A binder for the Legionellaceae type IV secretion system putative lipoprotein VirB7 faces a chemically mixed surface. Its helices and connecting loops place nonpolar side chains beside charged and polar ones. Covering nonpolar atoms is generally favorable, but a polar group that loses its water needs a new partner in return.

The target sequence is: MKKIILFLMALAIVSSCSYRNFTDGIRSFKVQNYRQAFILLKPEAEKGQPDAQYAVGYMYYYGYGVVEDRIKACYWIKRAAALGQPDAVQAVEILRLNT

The binder is a 123-residue nanobody that starts as: EVQLLESGGGEVQPGGSLRLSCAASGFTESSYIMSWYRQAPGKQREWVSTILKSGITLYAESVKGRFTISRDNAKNTLYLQMSSLRAEDTAVYYCAKSLPRRYGYPGRPEFYWGQGTLVTVKP

Predicted complex (target, then binder):
Amino acid sequence: MKKIILFLMALAIVSSCSYRNFTDGIRSFKVQNYRQAFILLKPEAEKGQPDAQYAVGYMYYYGYGVVEDRIKACYWIKRAAALGQPDAVQAVEILRLNT
Amino acid sequence: EVQLLESGGGEVQPGGSLRLSCAASGFTESSYIMSWYRQAPGKQREWVSTILKSGITLYAESVKGRFTISRDNAKNTLYLQMSSLRAEDTAVYYCAKSLPRRYGYPGRPEFYWGQGTLVTVKP
Repeated sequence: MKKIILFLMALAIVSSCSYRNFTDGIRSFKVQNYRQAFILLKPEAEKGQPDAQYAVGYMYYYGYGVVEDRIKACYWIKRAAALGQPDAVQAVEILRLNT
Repeated sequence: EVQLLESGGGEVQPGGSLRLSCAASGFTESSYIMSWYRQAPGKQREWVSTILKSGITLYAESVKGRFTISRDNAKNTLYLQMSSLRAEDTAVYYCAKSLPRRYGYPGRPEFYWGQGTLVTVKP
């Protein structure tokens, strides 16, 4: 009973803070708290936010906060680059993701 | 002001080909990041292909190997050559150019959009 109530309260707090999730996620990414950054930014990347897409791709590329997955990295970096995210555009050229 | 005008849509049989064009005007650079999107009935608009300022081309996995994006900078025209068309390619196709945005801002970027051109792949 107590654990279920605490869990529901935690879910309600998290679900109401989508804007805060993006800003906290970007901050976490910049200070290299990659596990927290991935948890916060993956949903924002799925919504089409290009900075979140680049960060998720970066974390997949190096295995930061997640198991390394170059296929998923390529997918997310390409999506960010298609939206003009400047780090992603540069990453496509440097990492040769277009090949 | 930026203006985008798509053309080249129509009906084709499965396995057929179409070439879409997008005449662009009103921008200050000779090239921009340009994209094709499509929206099937009852579906969300989805990314199809992008050509970067450098000329690098990017494709969604669903169209890779079948579609080719290209640009003629002298004519300010974006193209999408579509081959091996399938029923799931039926959609309104939109030419798009992203608006300048501040980075780190939440939400999806806004675009200049064309009016769209309908592509129908008949059974």

Residues are numbered sequentially along each chain, without an antibody numbering scheme. Every structure and binding outcome here is a computational estimate, and none has been measured. Each mutant is compared with the template, meaning the best design so far, and all swaps are in the binder.

P109→R is worth a look, because it is predicted to impair binding. In CDR3, the third binding loop, it trades a rigid ring for a long, positive side chain. Neither the starting design nor the mutant can be placed reliably on the target, so no contact explains the loss.

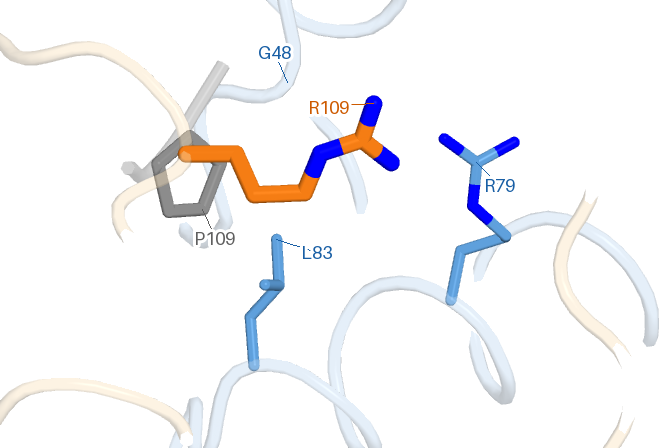
P109→R near target G48, R79 and L83, with the old binder laid onto the new pose, the old side chain gray, the new one orange and the target's residues blue. Here and below, any dashes link polar atoms that lie close in one sampled model; the description keeps to bonds found in a majority of the models.

The F111→Y mutant is compared with the template, and its predicted binding is judged worse. The swap adds only a hydroxyl to a CDR3 ring, but with both binding geometries uncertain, the cause remains open.

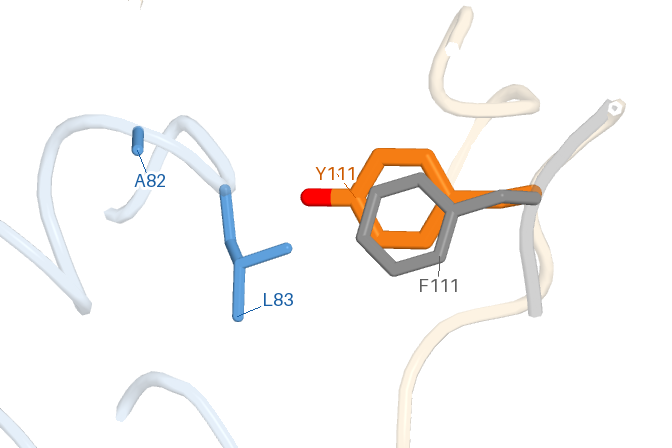
F111→Y near target A82 and L83, with the old binder laid onto the new pose.

For P106→I, we'd expect binding to be weaker than the template's, though with some doubt. A branched, nonpolar side chain at this CDR3 position leaves the complex as poorly defined as before.

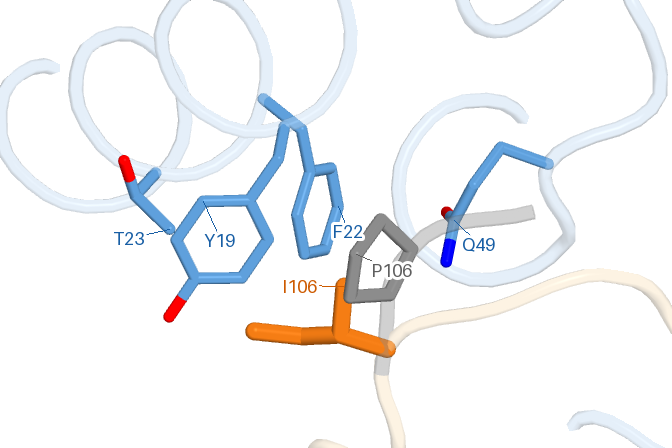
P106→I with target Y19, F22, T23 and Q49.

The P106→G mutant is predicted to bind better. The binder now takes up a definite position, with the backbone of G106 hydrogen bonding to target D51. Glycine allows backbone angles that proline and isoleucine resist, which may let the loop turn toward the target. This mutant becomes the template.

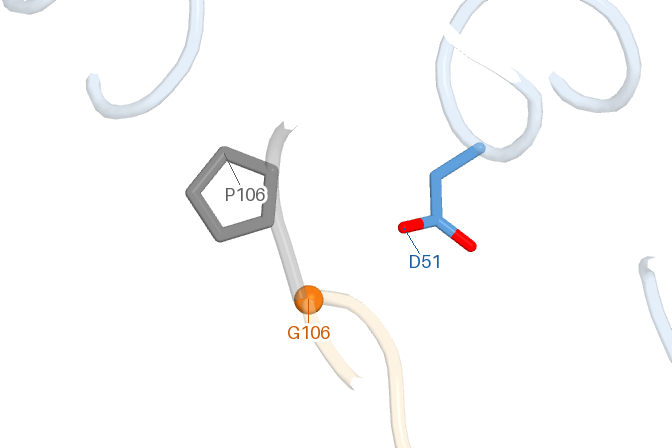
P106→G beside target D51, with the old binder laid onto the new pose.

Next is I33→L + T50→Y, and predicted affinity falls sharply. In the template, I33 in CDR1 grazes target A81, A82 and G84, while T50 in CDR2 rests against A82. The mutant has no dependable placement. Tyrosine may be too large for the space over that alanine, although the pair does not separate the two effects.

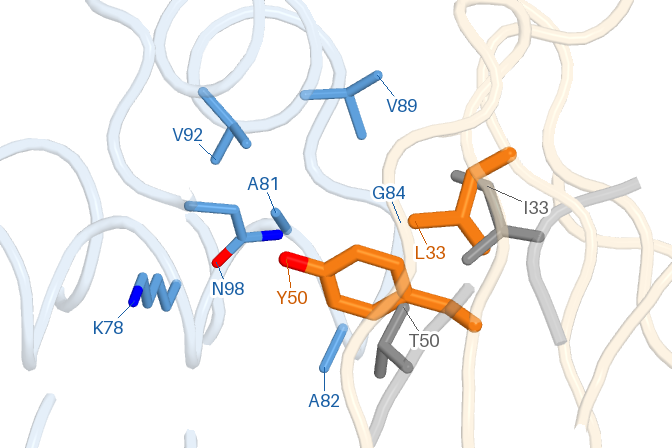
I33→L + T50→Y among target residues including A81, A82 and G84.

With R101→I + F111→W, binding is expected to be badly compromised. Beforehand, R101 in CDR3 brushes target G84 and P86, and F111 lies against target L83; afterward, the model cannot settle on a binding geometry. The larger tryptophan ring may fit poorly against that leucine, but neither swap is tested alone.

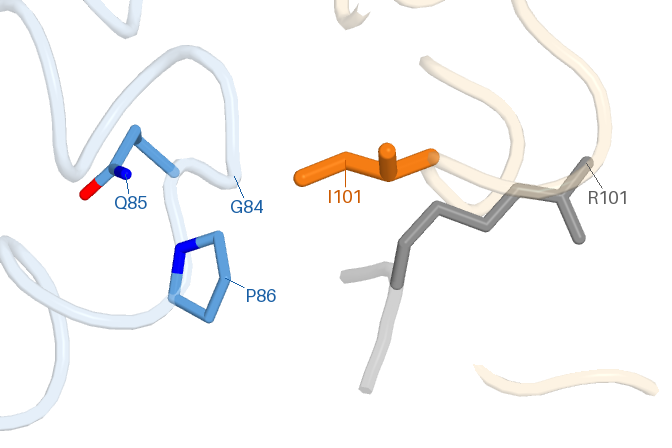
R101→I with target G84, Q85 and P86.

S98→L deserves a look, because it greatly improves predicted binding. The small, polar serine in CDR3 hardly reaches target A82, whereas leucine packs against target L83. The likely benefit is that two nonpolar side chains now shield each other from water. L98 joins G106 in the template.

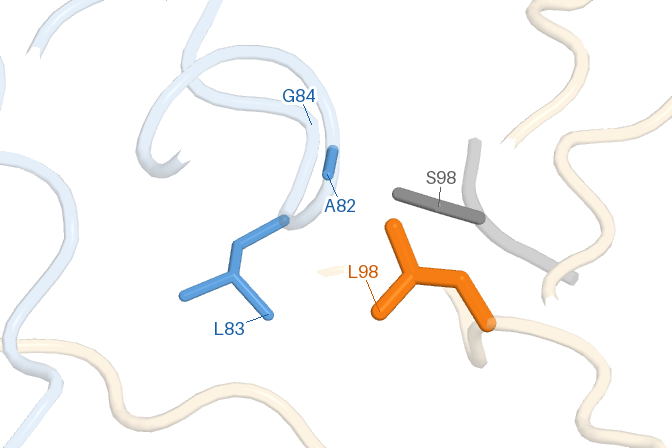
S98→L with target A82, L83 and G84.

Set against the template, T50→W is judged far worse in predicted binding. Threonine sits against target A82, and with tryptophan there the binder no longer docks convincingly. Since alanine offers only a methyl group, the two chains probably approach too closely here to admit a double ring.

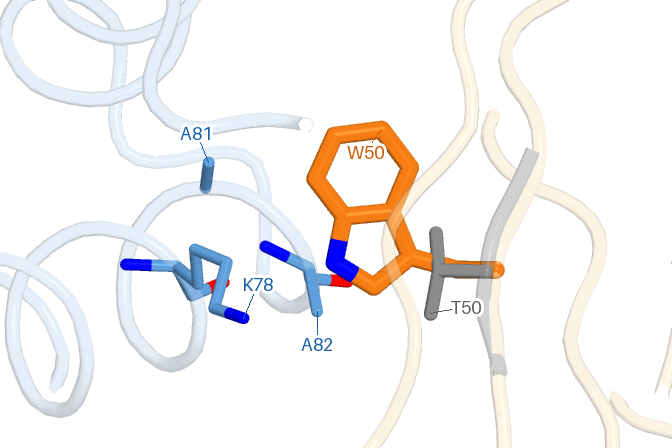
T50→W near target K78, A81 and A82, with the mutant laid onto the earlier design's pose.

For I33→H + R101→I, we'd expect stronger binding than the template's. Position 33 stays peripheral, going from light contact with target A82 and G84 to light contact with G84 alone. R101, which in this template forms a salt bridge with target D51, gives way to an isoleucine lying against target P50.

The surroundings shift as well. Binder L58 gains packing against target A82, and binder Y103 gains both packing against P50 and a hydrogen bond to the backbone of target L83. Meanwhile, binder Y105 loses its packing against D51, G106 its hydrogen bond to D51, and P109 its packing against P50. The new fit apparently outweighs the lost salt bridge, though neither swap can take sole credit. Both are carried forward.

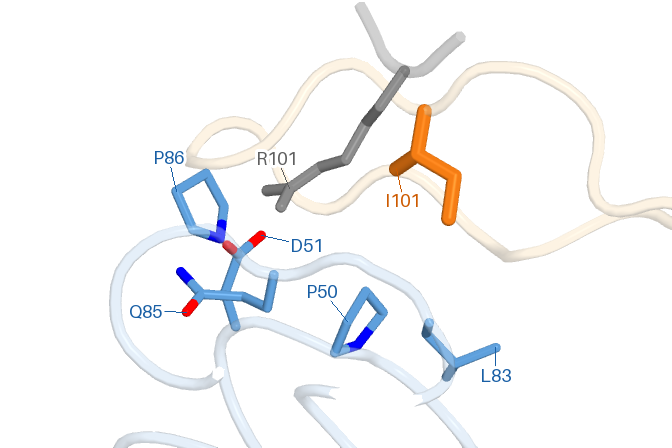
R101→I with target P50, D51, L83, Q85 and P86.

The H33→F + L58→I mutant binds far worse, by prediction. H33 only skims target G84, but L58 in CDR2 nestles among target A81, A82, V92 and N98. With both swapped, no reliable complex emerges. Isoleucine branches closer to the backbone than leucine and may fit that patch badly, though the phenylalanine could also be responsible.

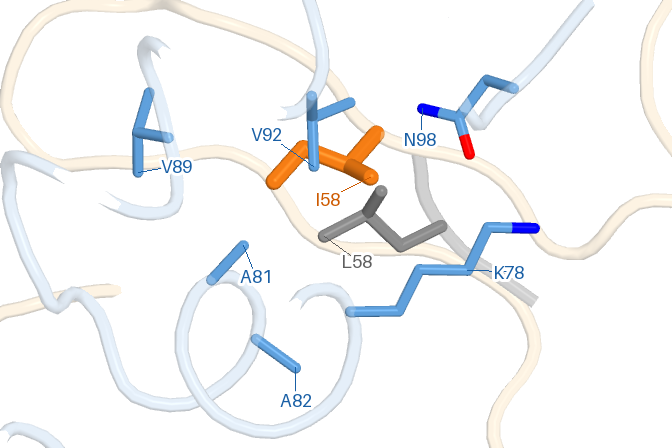
L58→I among target residues including A81, A82, V92 and N98.

Next is G104→T + P109→A, and computed affinity worsens. The backbone of G104 hydrogen bonds to target D51, whereas threonine makes no lasting contact. Alanine keeps proline's contact with target L83 but loses the one with G48. Binder Y103 and Y105 gain contacts with D51, yet Y103 gives up its packing and hydrogen bond at L83, and I101 no longer packs against P50. CDR3 seems to settle into a less favorable arrangement.

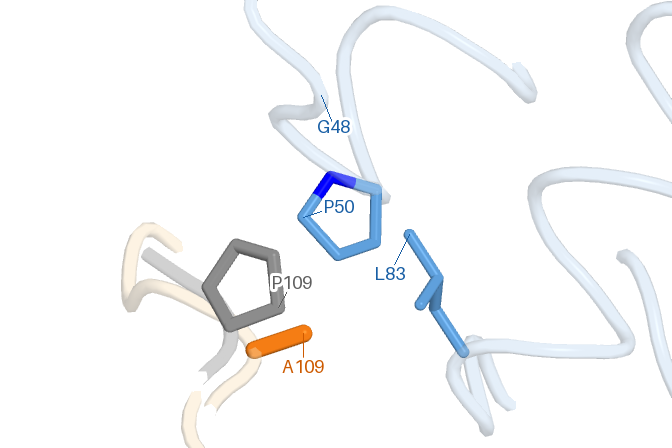
P109→A with target G48, P50 and L83.

With L98→F + Y105→I, binding would be severely compromised, according to the model. F98 lies against target A82 as well as L83, and I105 adds a glancing contact with target Y19 to those with F22 and D51. However, binder Y103 stops packing against L83. The new ring may disturb the fit around that leucine, though the swap at 105 could contribute too. Touching more residues need not mean fitting better.

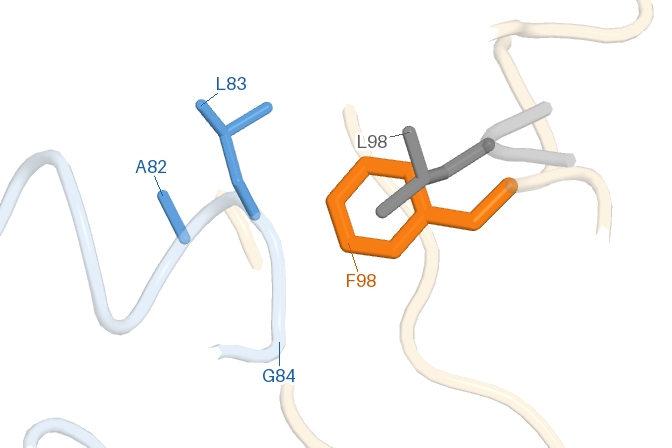
L98→F with target A82, L83 and G84.

G106→E merits a look, because it strongly impairs predicted binding. Glycine lightly contacts target F22, Q49 and D51, while glutamate holds no steady contact, and the neighboring G107 loses its backbone hydrogen bond to Q49. Glycine has now fared better here than proline, isoleucine or glutamate, which suggests a need for flexibility or small size. Repulsion from D51 may add to glutamate's cost.

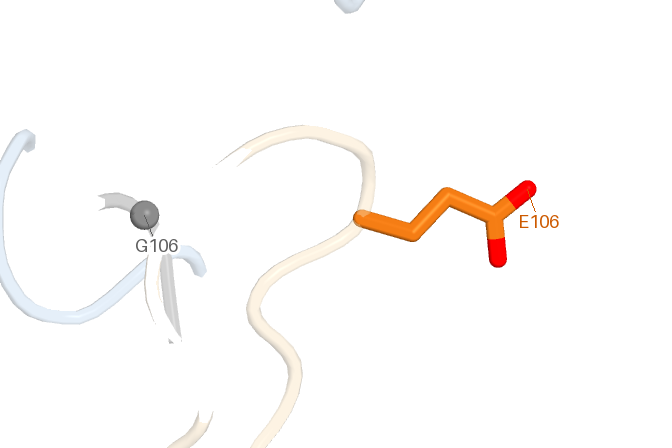
G106→E, with the old binder laid onto the new pose and no target residue close enough to draw.

The T50→L mutant is weighed against the template, and its modelled binding is judged far worse. Threonine's contact with target A82 again gives way to an unresolved complex. Even leucine seems too bulky, although the loss of threonine's hydroxyl or branching pattern could also explain the results at this position.

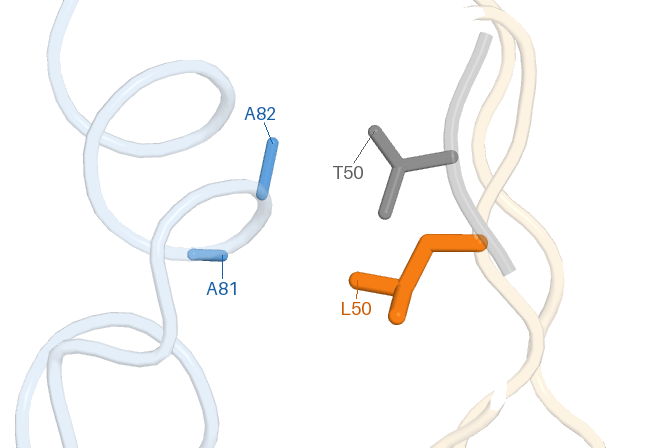
T50→L with target A81 and A82.

For K53→A, we'd expect binding on par with the template's. Neither residue at this CDR2 position keeps up a contact with the target, which is probably why removing the charge matters little. The template retains K53.

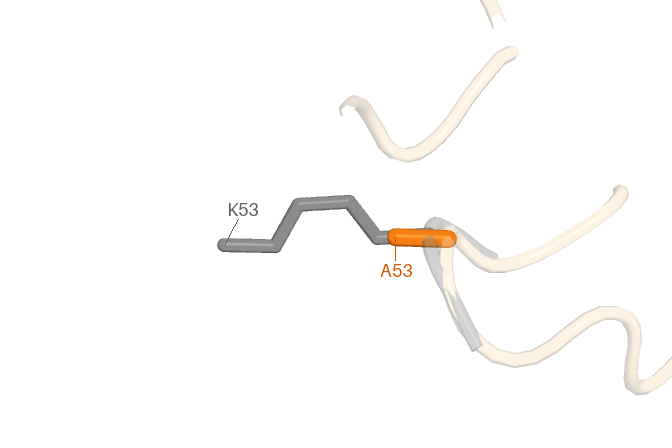
K53→A, with no target residue close enough to draw.

The G104→Y + G107→Y mutant is predicted to bind worse. The glycines' backbone hydrogen bonds, to target D51 and Q49 respectively, both disappear. Y104 finds no stable partner, and Y107 merely brushes Q49, P50 and D51. Binder Y103 and G106 gain hydrogen bonds to D51, and P109 gains packing against P50, but binder L52, L58 and I101 lose their packing against target V89, A82 and P50, respectively. Added bulk in CDR3 may therefore unsettle CDR2 as well.

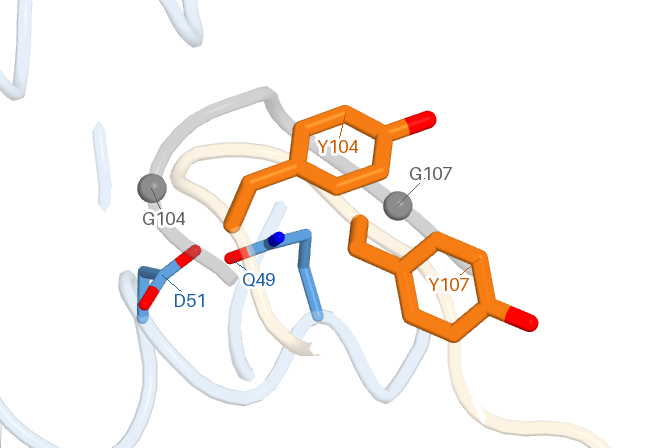
G104→Y + G107→Y with target Q49 and D51.

Next is Y103→F, and predicted affinity drops steeply. The ring still lies against target P50, G84, Q85 and P86, but the hydrogen bonds to the backbone of L83 and G84 vanish, along with the packing against L83. Only a hydroxyl has been removed, so that group probably both anchors the ring and satisfies backbone groups that are screened from water.

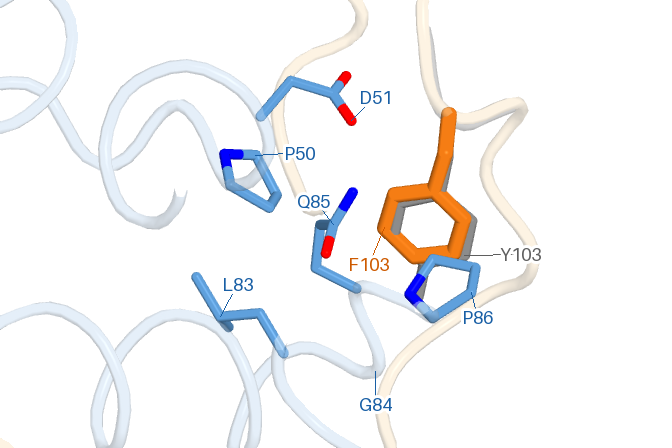
Y103→F among target residues including P50, L83, G84, Q85 and P86.

With T57→L, binding is expected to be essentially untouched. Either side chain at this CDR2 position only grazes target N98, so the extra nonpolar surface appears to have little to cover. The template keeps T57.

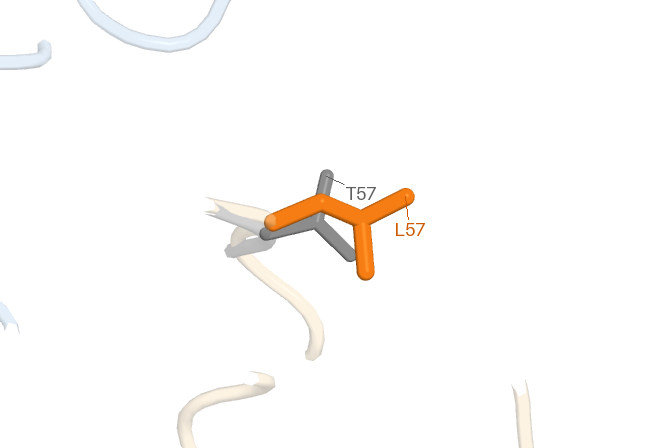
T57→L, with no target residue near enough to be shown.

The best design overall carries I33→H + S98→L + R101→I + P106→G. It has a confidently modelled interface and is predicted to bind far better than the start.

Its sequence is: EVQLLESGGGEVQPGGSLRLSCAASGFTESSYHMSWYRQAPGKQREWVSTILKSGITLYAESVKGRFTISRDNAKNTLYLQMSSLRAEDTAVYYCAKLLPIRYGYGGRPEFYWGQGTLVTVKP

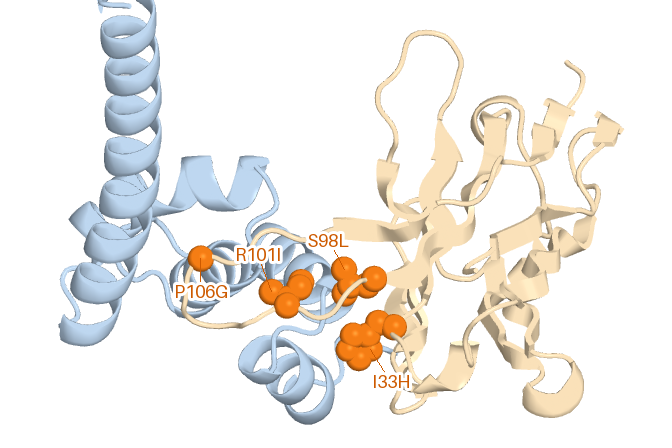
The whole final complex, with the target pale blue, the binder pale orange and the side chains that differ from the start as orange spheres.

The predictions favor a binder that covers target A82 and L83 with closely fitted, mostly nonpolar side chains. Binder L98, Y103, P109 and F111 surround L83, while W47, T50 and L58 meet A82, and I101 covers target P50. Position 103 calls for tyrosine, whose hydroxyl can pair with the target backbone. Glycine is favored at 106 and, on the evidence of paired swaps, at 104 and 107, whose backbones bond to target D51 and Q49. Further modelled contacts, untested by swaps, put binder L52 against target V89, I56 against E93, and E61 in a salt bridge with K78.

The predictions argue against enlarging T50, removing the hydroxyl of Y103 or adding side chains to those glycines, and less directly against bigger rings at 98 and 111 or different branching at 58. Positions 53 and 57 tolerate the swaps tried, but around A82 and L83 this target appears to reward matching shape over added bulk.